Side chains at the interface of a minibinder and a phage integrase

The surface we are looking at belongs to a phage integrase from Actinobacillus minor. It is made mostly of strands, with some loop and a little helix, and it mixes exposed hydrophobic side chains with charged ones. A helical minibinder of 94 residues covers it.

The target sequence, which may be one domain of the protein: MKIKNAKPKAKDYSLFDGYNLHLLIKPNNSKLWKFIYQSPETGKRIKLSLGKYPFKTLTEAREEARNYYKLLSDGICPKTHLE

The starting binder: SPVVRKYEEKILDFLYNKMIELGHLGLYEDAQDVLTIITEFEHAIKTNKVKEFLKYAKKQLKKFKKKGKKKLVKIAKILIKMVKKLIKIKKENQ

Modelled complex:
Amino acid sequence: MKIKNAKPKAKDYSLFDGYNLHLLIKPNNSKLWKFIYQSPETGKRIKLSLGKYPFKTLTEAREEARNYYKLLSDGICPKTHLE
Amino acid sequence: SPVVRKYEEKILDFLYNKMIELGHLGLYEDAQDVLTIITEFEHAIKTNKVKEFLKYAKKQLKKFKKKGKKKLVKIAKILIKMVKKLIKIKKENQ
């Protein structure tokens, strides 16, 4: 994933990184980690914000995403688990 | 309109599920292509430019056919059907 070279565009765009993870790049050059899944509790789509690049690094975002994916494979909703 | 909103969410659920599916198969370029389509669709529903999005989706279908991306061709064909229905629903709830 080439996030170091990602430039802002006139509108939002996103870069896929696997394990339900992507980086949202806003026109103001904000870079936000997003984790997206279907709730095992409600069936609804949930988007978690995992933090800002580069304060939250690619390695940290990937580790967090893998942990949430493991919860999902066990039928546990990451959002509910965090509370 | 709740009916319009519900169908927009149905399209988003379809696209996100396909993107995640492709990611699990290790098809990261294909998953990225679906994510780009998602972002364009989200923009289109925010700006009420769904007809322009239909043209974009048809262009993506042609591109995927040229590149032999069979999974993306199937996804694009279903997406186009759903977007045509969304346009009808929006007209009926106008």

All structures and outcomes here come from computation, and no affinity has been measured.

At the start, the binder's first helix offers Glu9 and Asp13 as salt bridge partners to target Arg45. Its second helix gathers Tyr28, Ala31, Gln32 and Leu35 around target Phe16. Every swap is made in the binder, and each variant is compared with the parent, the best design so far.

We begin with phenylalanine in place of Asn17, a first-helix residue that only grazes target Gln38. The variant outperforms the start in silico and becomes the parent. The ring rests against target Gln38 and Arg45, and probably helps by covering the nonpolar stretches of these long side chains. Nearby, binder Ile20 reaches target Ile36 and binder His24 hydrogen-bonds to target Asn20, while binder Leu12 and Tyr16 give up some packing.

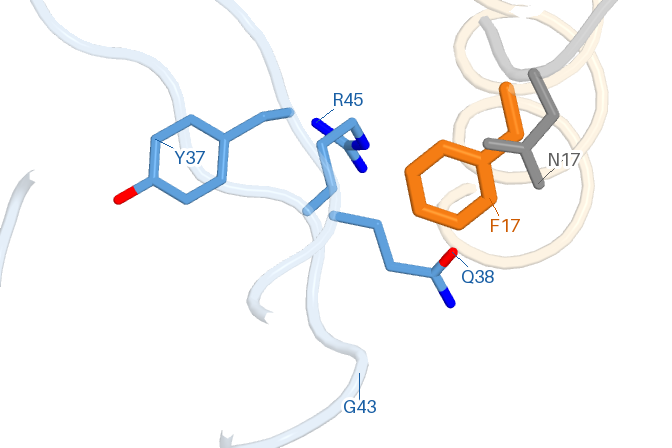
Phenylalanine (new, orange) in place of Asn17 (old, gray), with target Tyr37, Gln38, Gly43 and Arg45 in blue. The close-ups each come from a single predicted structure, whose polar contacts are dashed; some don't hold up in repeat predictions, and the text doesn't count them.

Next come threonine in place of Ile20 and valine in place of Gln32. The isoleucine lies against target Asn20 and Ile36, and the glutamine hydrogen-bonds to the backbone of target Ser14 and Phe16. Computed binding goes down sharply, and no reliable arrangement of the complex emerges. A valine side chain cannot make those hydrogen bonds and threonine offers less nonpolar surface, so either swap could be responsible.

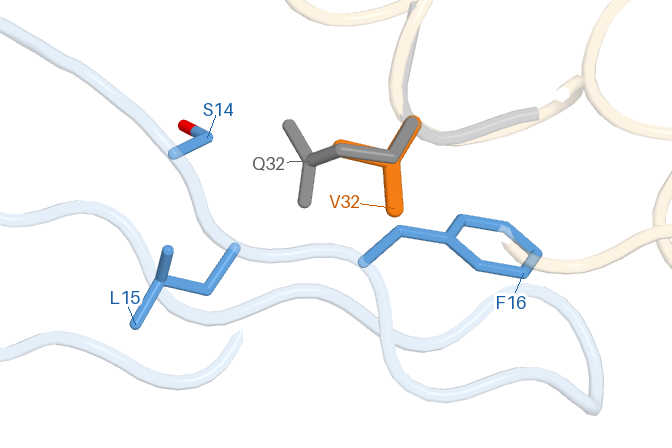
Valine in place of Gln32, overlaid on the parent's pose, with target Ser14, Leu15 and Phe16.

Further along the second helix, we try aspartate in place of Glu42, which brushes target Lys47, and asparagine in place of His43, which leans on target Lys11. The pair is predicted to diminish binding. The aspartate finds no lasting partner, and the asparagine hardly meets the lysine. Loss of reach is a plausible cause, though we cannot separate the swaps.

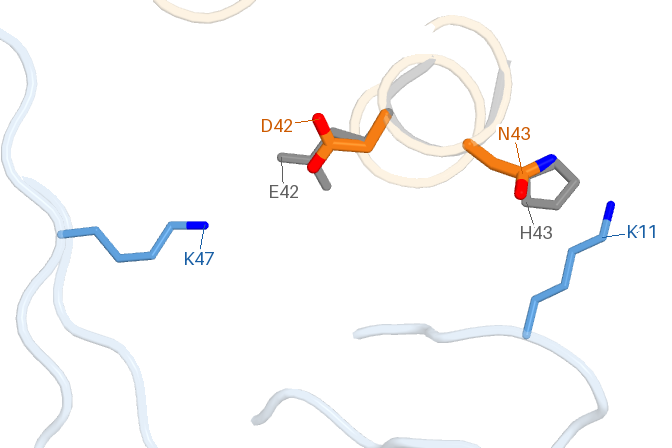
Aspartate in place of Glu42 and asparagine in place of His43, with target Lys11 and Lys47.

Now take leucine in place of His24 and tryptophan in place of Glu40. The histidine bonds to target Asn20 and touches target Tyr69, while the glutamate pairs with target Lys11. This variant underperforms in silico. The leucine still meets the tyrosine and the tryptophan meets the lysine, but the hydrogen bond and salt bridge are gone. Packing apparently fails to make up for one or both.

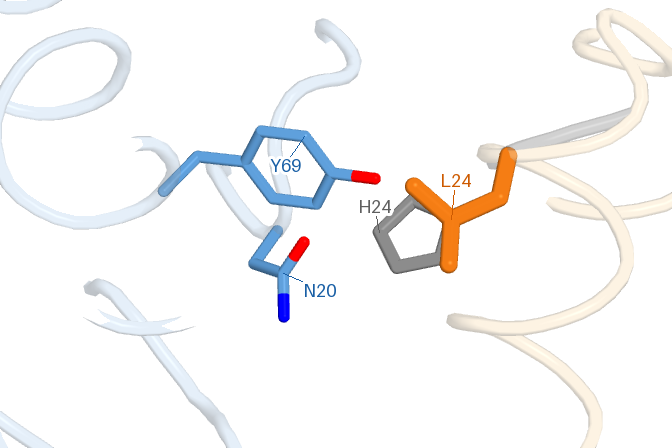
Leucine in place of His24, with target Asn20 and Tyr69.

What about threonine in place of Ile20 with serine in place of His24? Together, the old residues cover target Asn20, Ile36 and Tyr69. These swaps are expected to reduce affinity. Threonine keeps target Asn20 but loses target Ile36, and serine only skims the tyrosine, which suggests that this patch is less well filled.

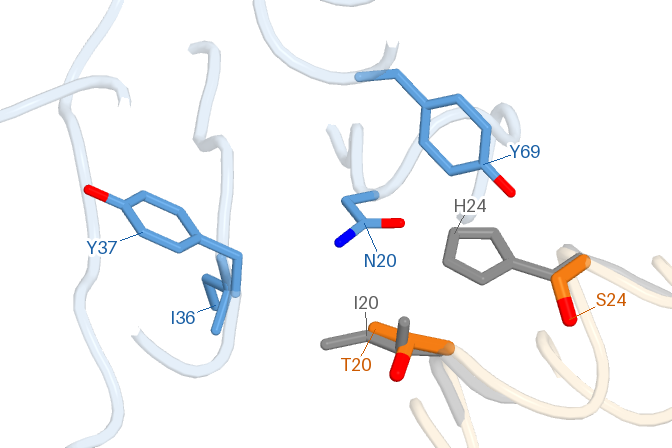
Threonine in place of Ile20 and serine in place of His24, with target Asn20, Ile36, Tyr37 and Tyr69.

The next variant has tyrosine in place of Phe17, phenylalanine in place of Ala31 and phenylalanine in place of Glu40. On the target, the old ring touches Gln38 and Arg45, the alanine touches Phe16, and the glutamate pairs with Lys11. The combination is predicted to destabilize the complex greatly, and the binder cannot be placed with confidence. Crowding at target Phe16 is one possibility, but the added hydroxyl or missing acid may also matter.

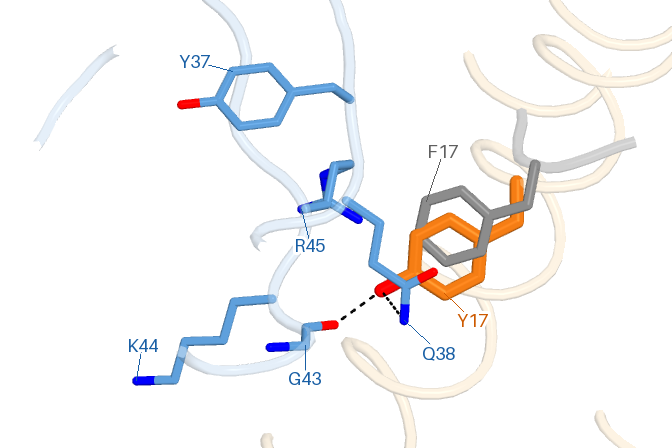
Tyrosine in place of Phe17, with target Tyr37, Gln38, Lys44 and Arg45.

Here is a single swap, isoleucine in place of Phe17, the ring on target Gln38 and Arg45. Computed binding goes down. Isoleucine scarcely reaches the glutamine and leaves the arginine, although binder Thr39 gains contact with target Asp12. A short, branched side chain seems unable to span what the flat ring covers.

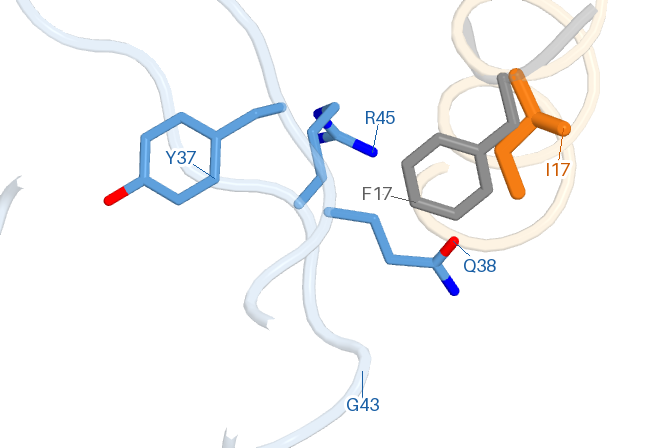
Isoleucine in place of Phe17, with target Tyr37, Gln38 and Arg45.

We move to leucine in place of Ile20 and tryptophan in place of Leu35. Binder Ile20 touches target Asn20 and Ile36, and binder Leu35 nestles by target Ser14, Phe16 and His22. The variant underperforms by a wide margin in silico, leaving no trustworthy pose to inspect. Tryptophan may be too large for that space, though the other swap could contribute.

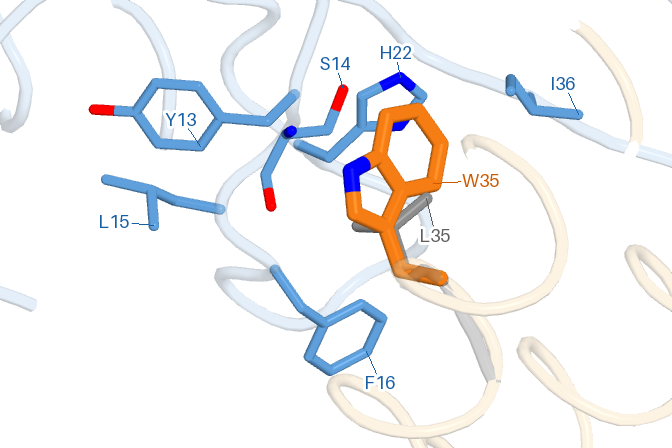
Tryptophan in place of Leu35, overlaid on the parent's pose, with target Ser14, Leu15, Phe16 and His22.

Consider arginine in place of Tyr28, which lies on target Phe16 and Gly18, and alanine in place of Ile38, which has no regular target partner. These swaps are predicted to boost binding, and both join Phe17 in the parent. Arginine preserves the packing on target Phe16 and adds a hydrogen bond to the backbone of target Asp17. Binder Leu12 also settles on target Arg45, and binder Thr39 on target Asp12. The new bond is an appealing explanation, but the alanine, still out of contact, might help the helix seat itself.

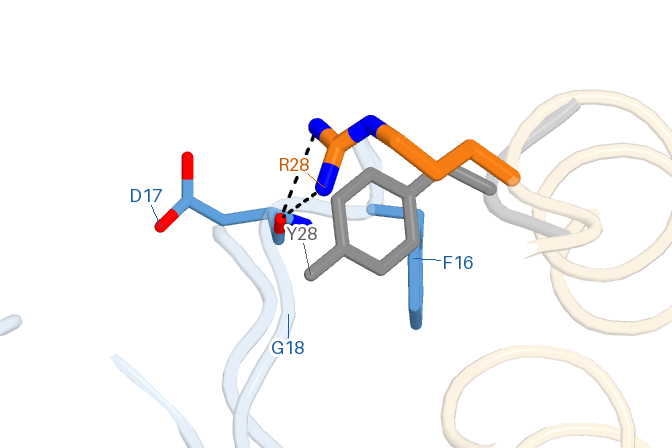
Arginine in place of Tyr28, with target Phe16, Asp17 and Gly18.

On this parent we test arginine in place of Glu9 and leucine in place of Phe17. Both old residues engage target Arg45, one by charge and one by packing. Affinity is expected to fall steeply, and the prediction settles on no dependable pose. Likely causes are a positive charge facing the target's arginine, the loss of the ring, or both.

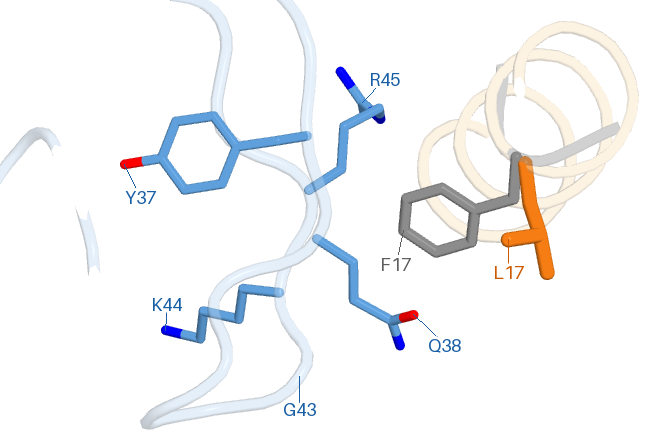
Leucine in place of Phe17, overlaid on the parent's pose, with target Tyr37, Gln38 and Arg45.

Next is phenylalanine in place of Leu35, which sits against target Ser14, Phe16 and His22. This swap alone is predicted to diminish binding severely. The ring keeps the serine and histidine but loses target Phe16, and binder Thr39 comes away from target Asp12 and Tyr13. A new salt bridge from binder Arg28 to target Asp17 does not compensate. The bulkier side chain probably disturbs how the second helix lies.

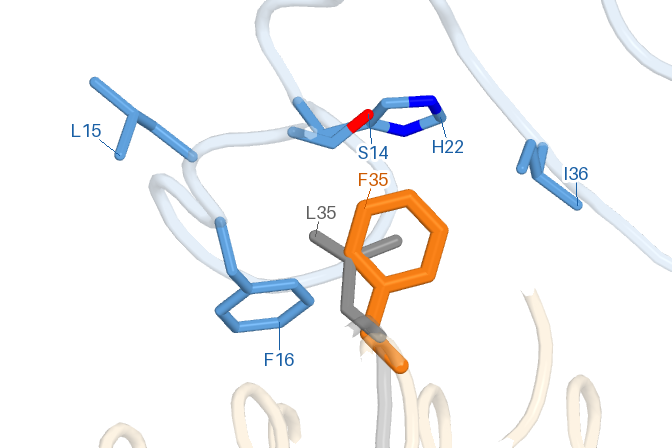
Phenylalanine in place of Leu35, with target Ser14, Phe16, His22 and Ile36.

Now we have aspartate in place of Glu9, threonine in place of Lys18 and asparagine in place of His43. The glutamate pairs with target Arg45, the lysine has no stable target contact, and the histidine rests on target Lys11. Computed binding goes up, and all three swaps enter the parent. Aspartate keeps the salt bridge, threonine stays clear of the target, and asparagine touches target Lys11 while hydrogen-bonding to the backbone of target Asp12. That bond may help. It is absent when the same swap accompanies Asp42 in the earlier parent, so context appears to matter.

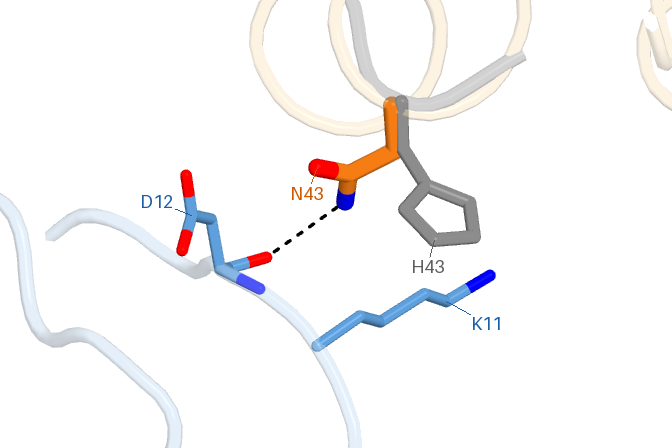
Asparagine in place of His43, with target Lys11 and Asp12.

Then come glutamate in place of Lys6, arginine in place of Lys66 and threonine in place of Val83, on the first, third and fourth helices. None of the old residues consistently meets the target. Computed binding is about the same, and the parent stays. The new side chains also miss the target, which probably explains the result.

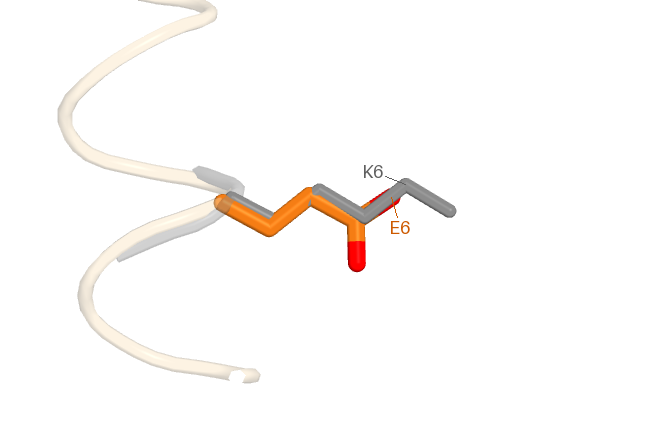
Glutamate in place of Lys6, with no target residue near enough to draw.

Back on the second helix, we put leucine in place of Ala31, a neighbor of target Phe16. The swap is predicted to destabilize the complex strongly. Leucine still touches that ring, but binder Met19 loses it, and binder Ile20 shifts from target Asn20 and Ile36 to target Tyr37. The extra bulk seems to push the first helix out of position.

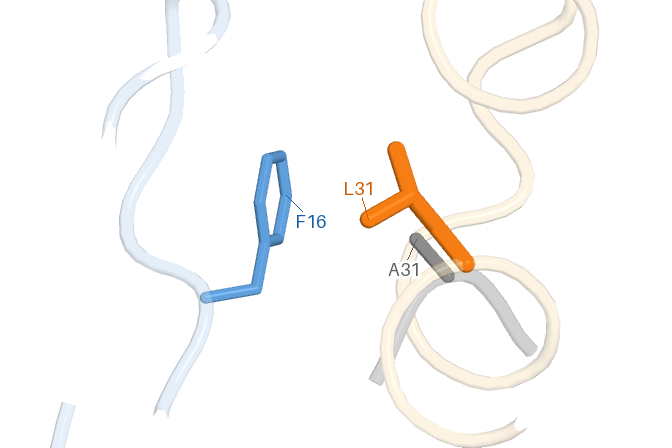
Leucine in place of Ala31, with target Phe16.

Another variant carries leucine in place of Phe41, a second-helix residue without a persistent target contact. It roughly matches the parent in silico and is not kept. Leucine finds no target partner either, so the interface seems not to need this ring.

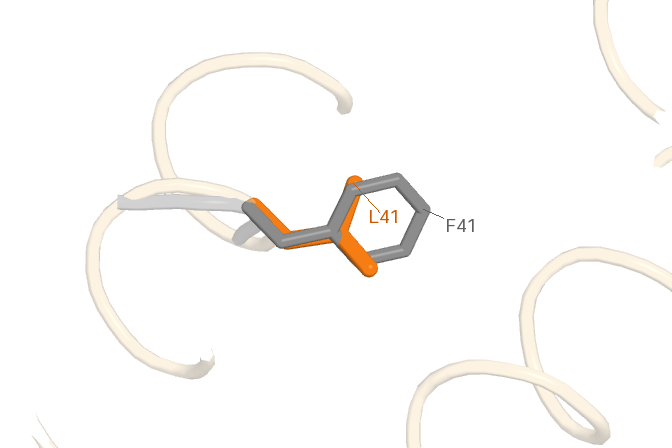
Leucine in place of Phe41, with no target residue close enough to show.

We turn to alanine in place of His24, aspartate in place of Glu29 and glutamate in place of Lys49, a loop residue. Only the histidine touches the target, at Tyr69. Expected affinity changes little, so the parent stands. None of the new residues holds a target contact, which suggests that the packing on target Tyr69 is dispensable here.

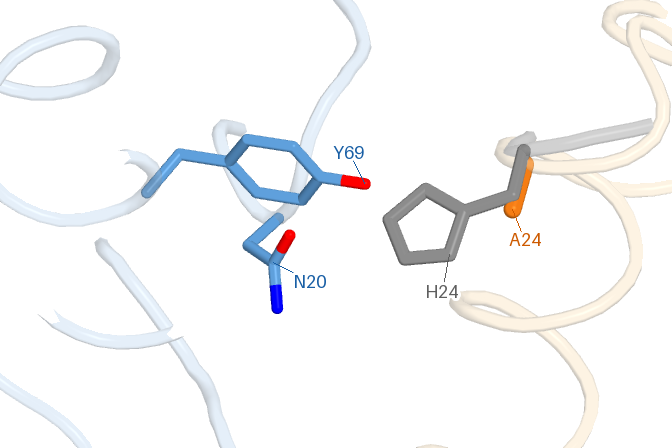
Alanine in place of His24, with target Asn20 and Tyr69.

Now take alanine in place of Tyr7, arginine in place of Lys62 and arginine in place of Lys74, none of which has a regular target partner. Computed binding stays about level, and the swaps are set aside. Their side chains remain off the interface, presumably the reason they matter so little.

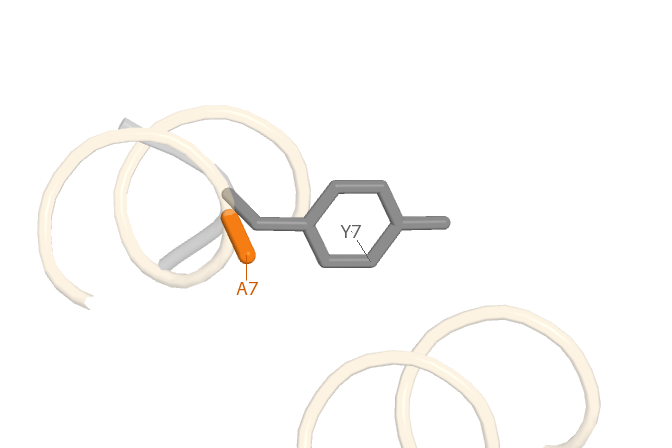
Alanine in place of Tyr7, with no target residue within drawing range.

The best design therefore carries Asp9, Phe17, Thr18, Arg28, Ala38 and Asn43. It far outperforms the start in silico, and its interface is predicted with confidence.

Its sequence: SPVVRKYEDKILDFLYFTMIELGHLGLREDAQDVLTIATEFENAIKTNKVKEFLKYAKKQLKKFKKKGKKKLVKIAKILIKMVKKLIKIKKENQ

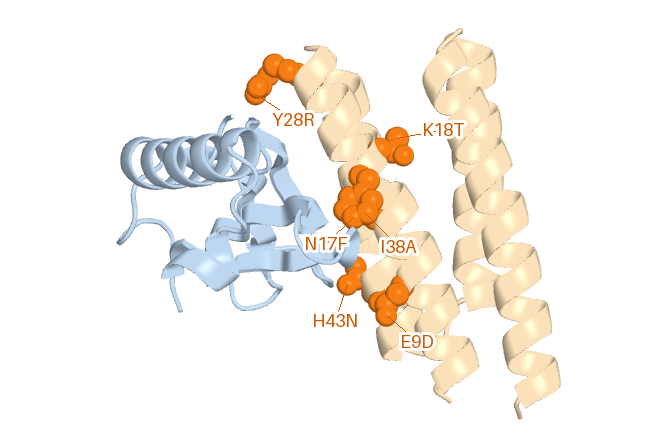
The whole final complex, with the target pale blue, the binder pale orange and side chains that differ from the start as orange spheres.

So what does this target want? On the binder's first helix, the predictions favor surrounding target Arg45 with acids at positions 9 and 13 and packing from Leu12, Tyr16 and Phe17. Single swaps support phenylalanine at 17 over both asparagine and isoleucine. Around target Phe16, they support a small alanine at binder position 31 and leucine at 35.

The predictions also favor binder side chains that hydrogen-bond to the target backbone, namely Arg28, Gln32 and Asn43, along with isoleucine at 20 and an acid at 40 facing target Lys11. That evidence is less direct, since it comes from combined swaps. Binder position 24 and several positions off the interface appear tolerant. What the predictions advise against is extra bulk at 31 or 35, giving up the phenylalanine at 17 and, more tentatively, removing the glutamine at 32 or setting a positive charge at 9.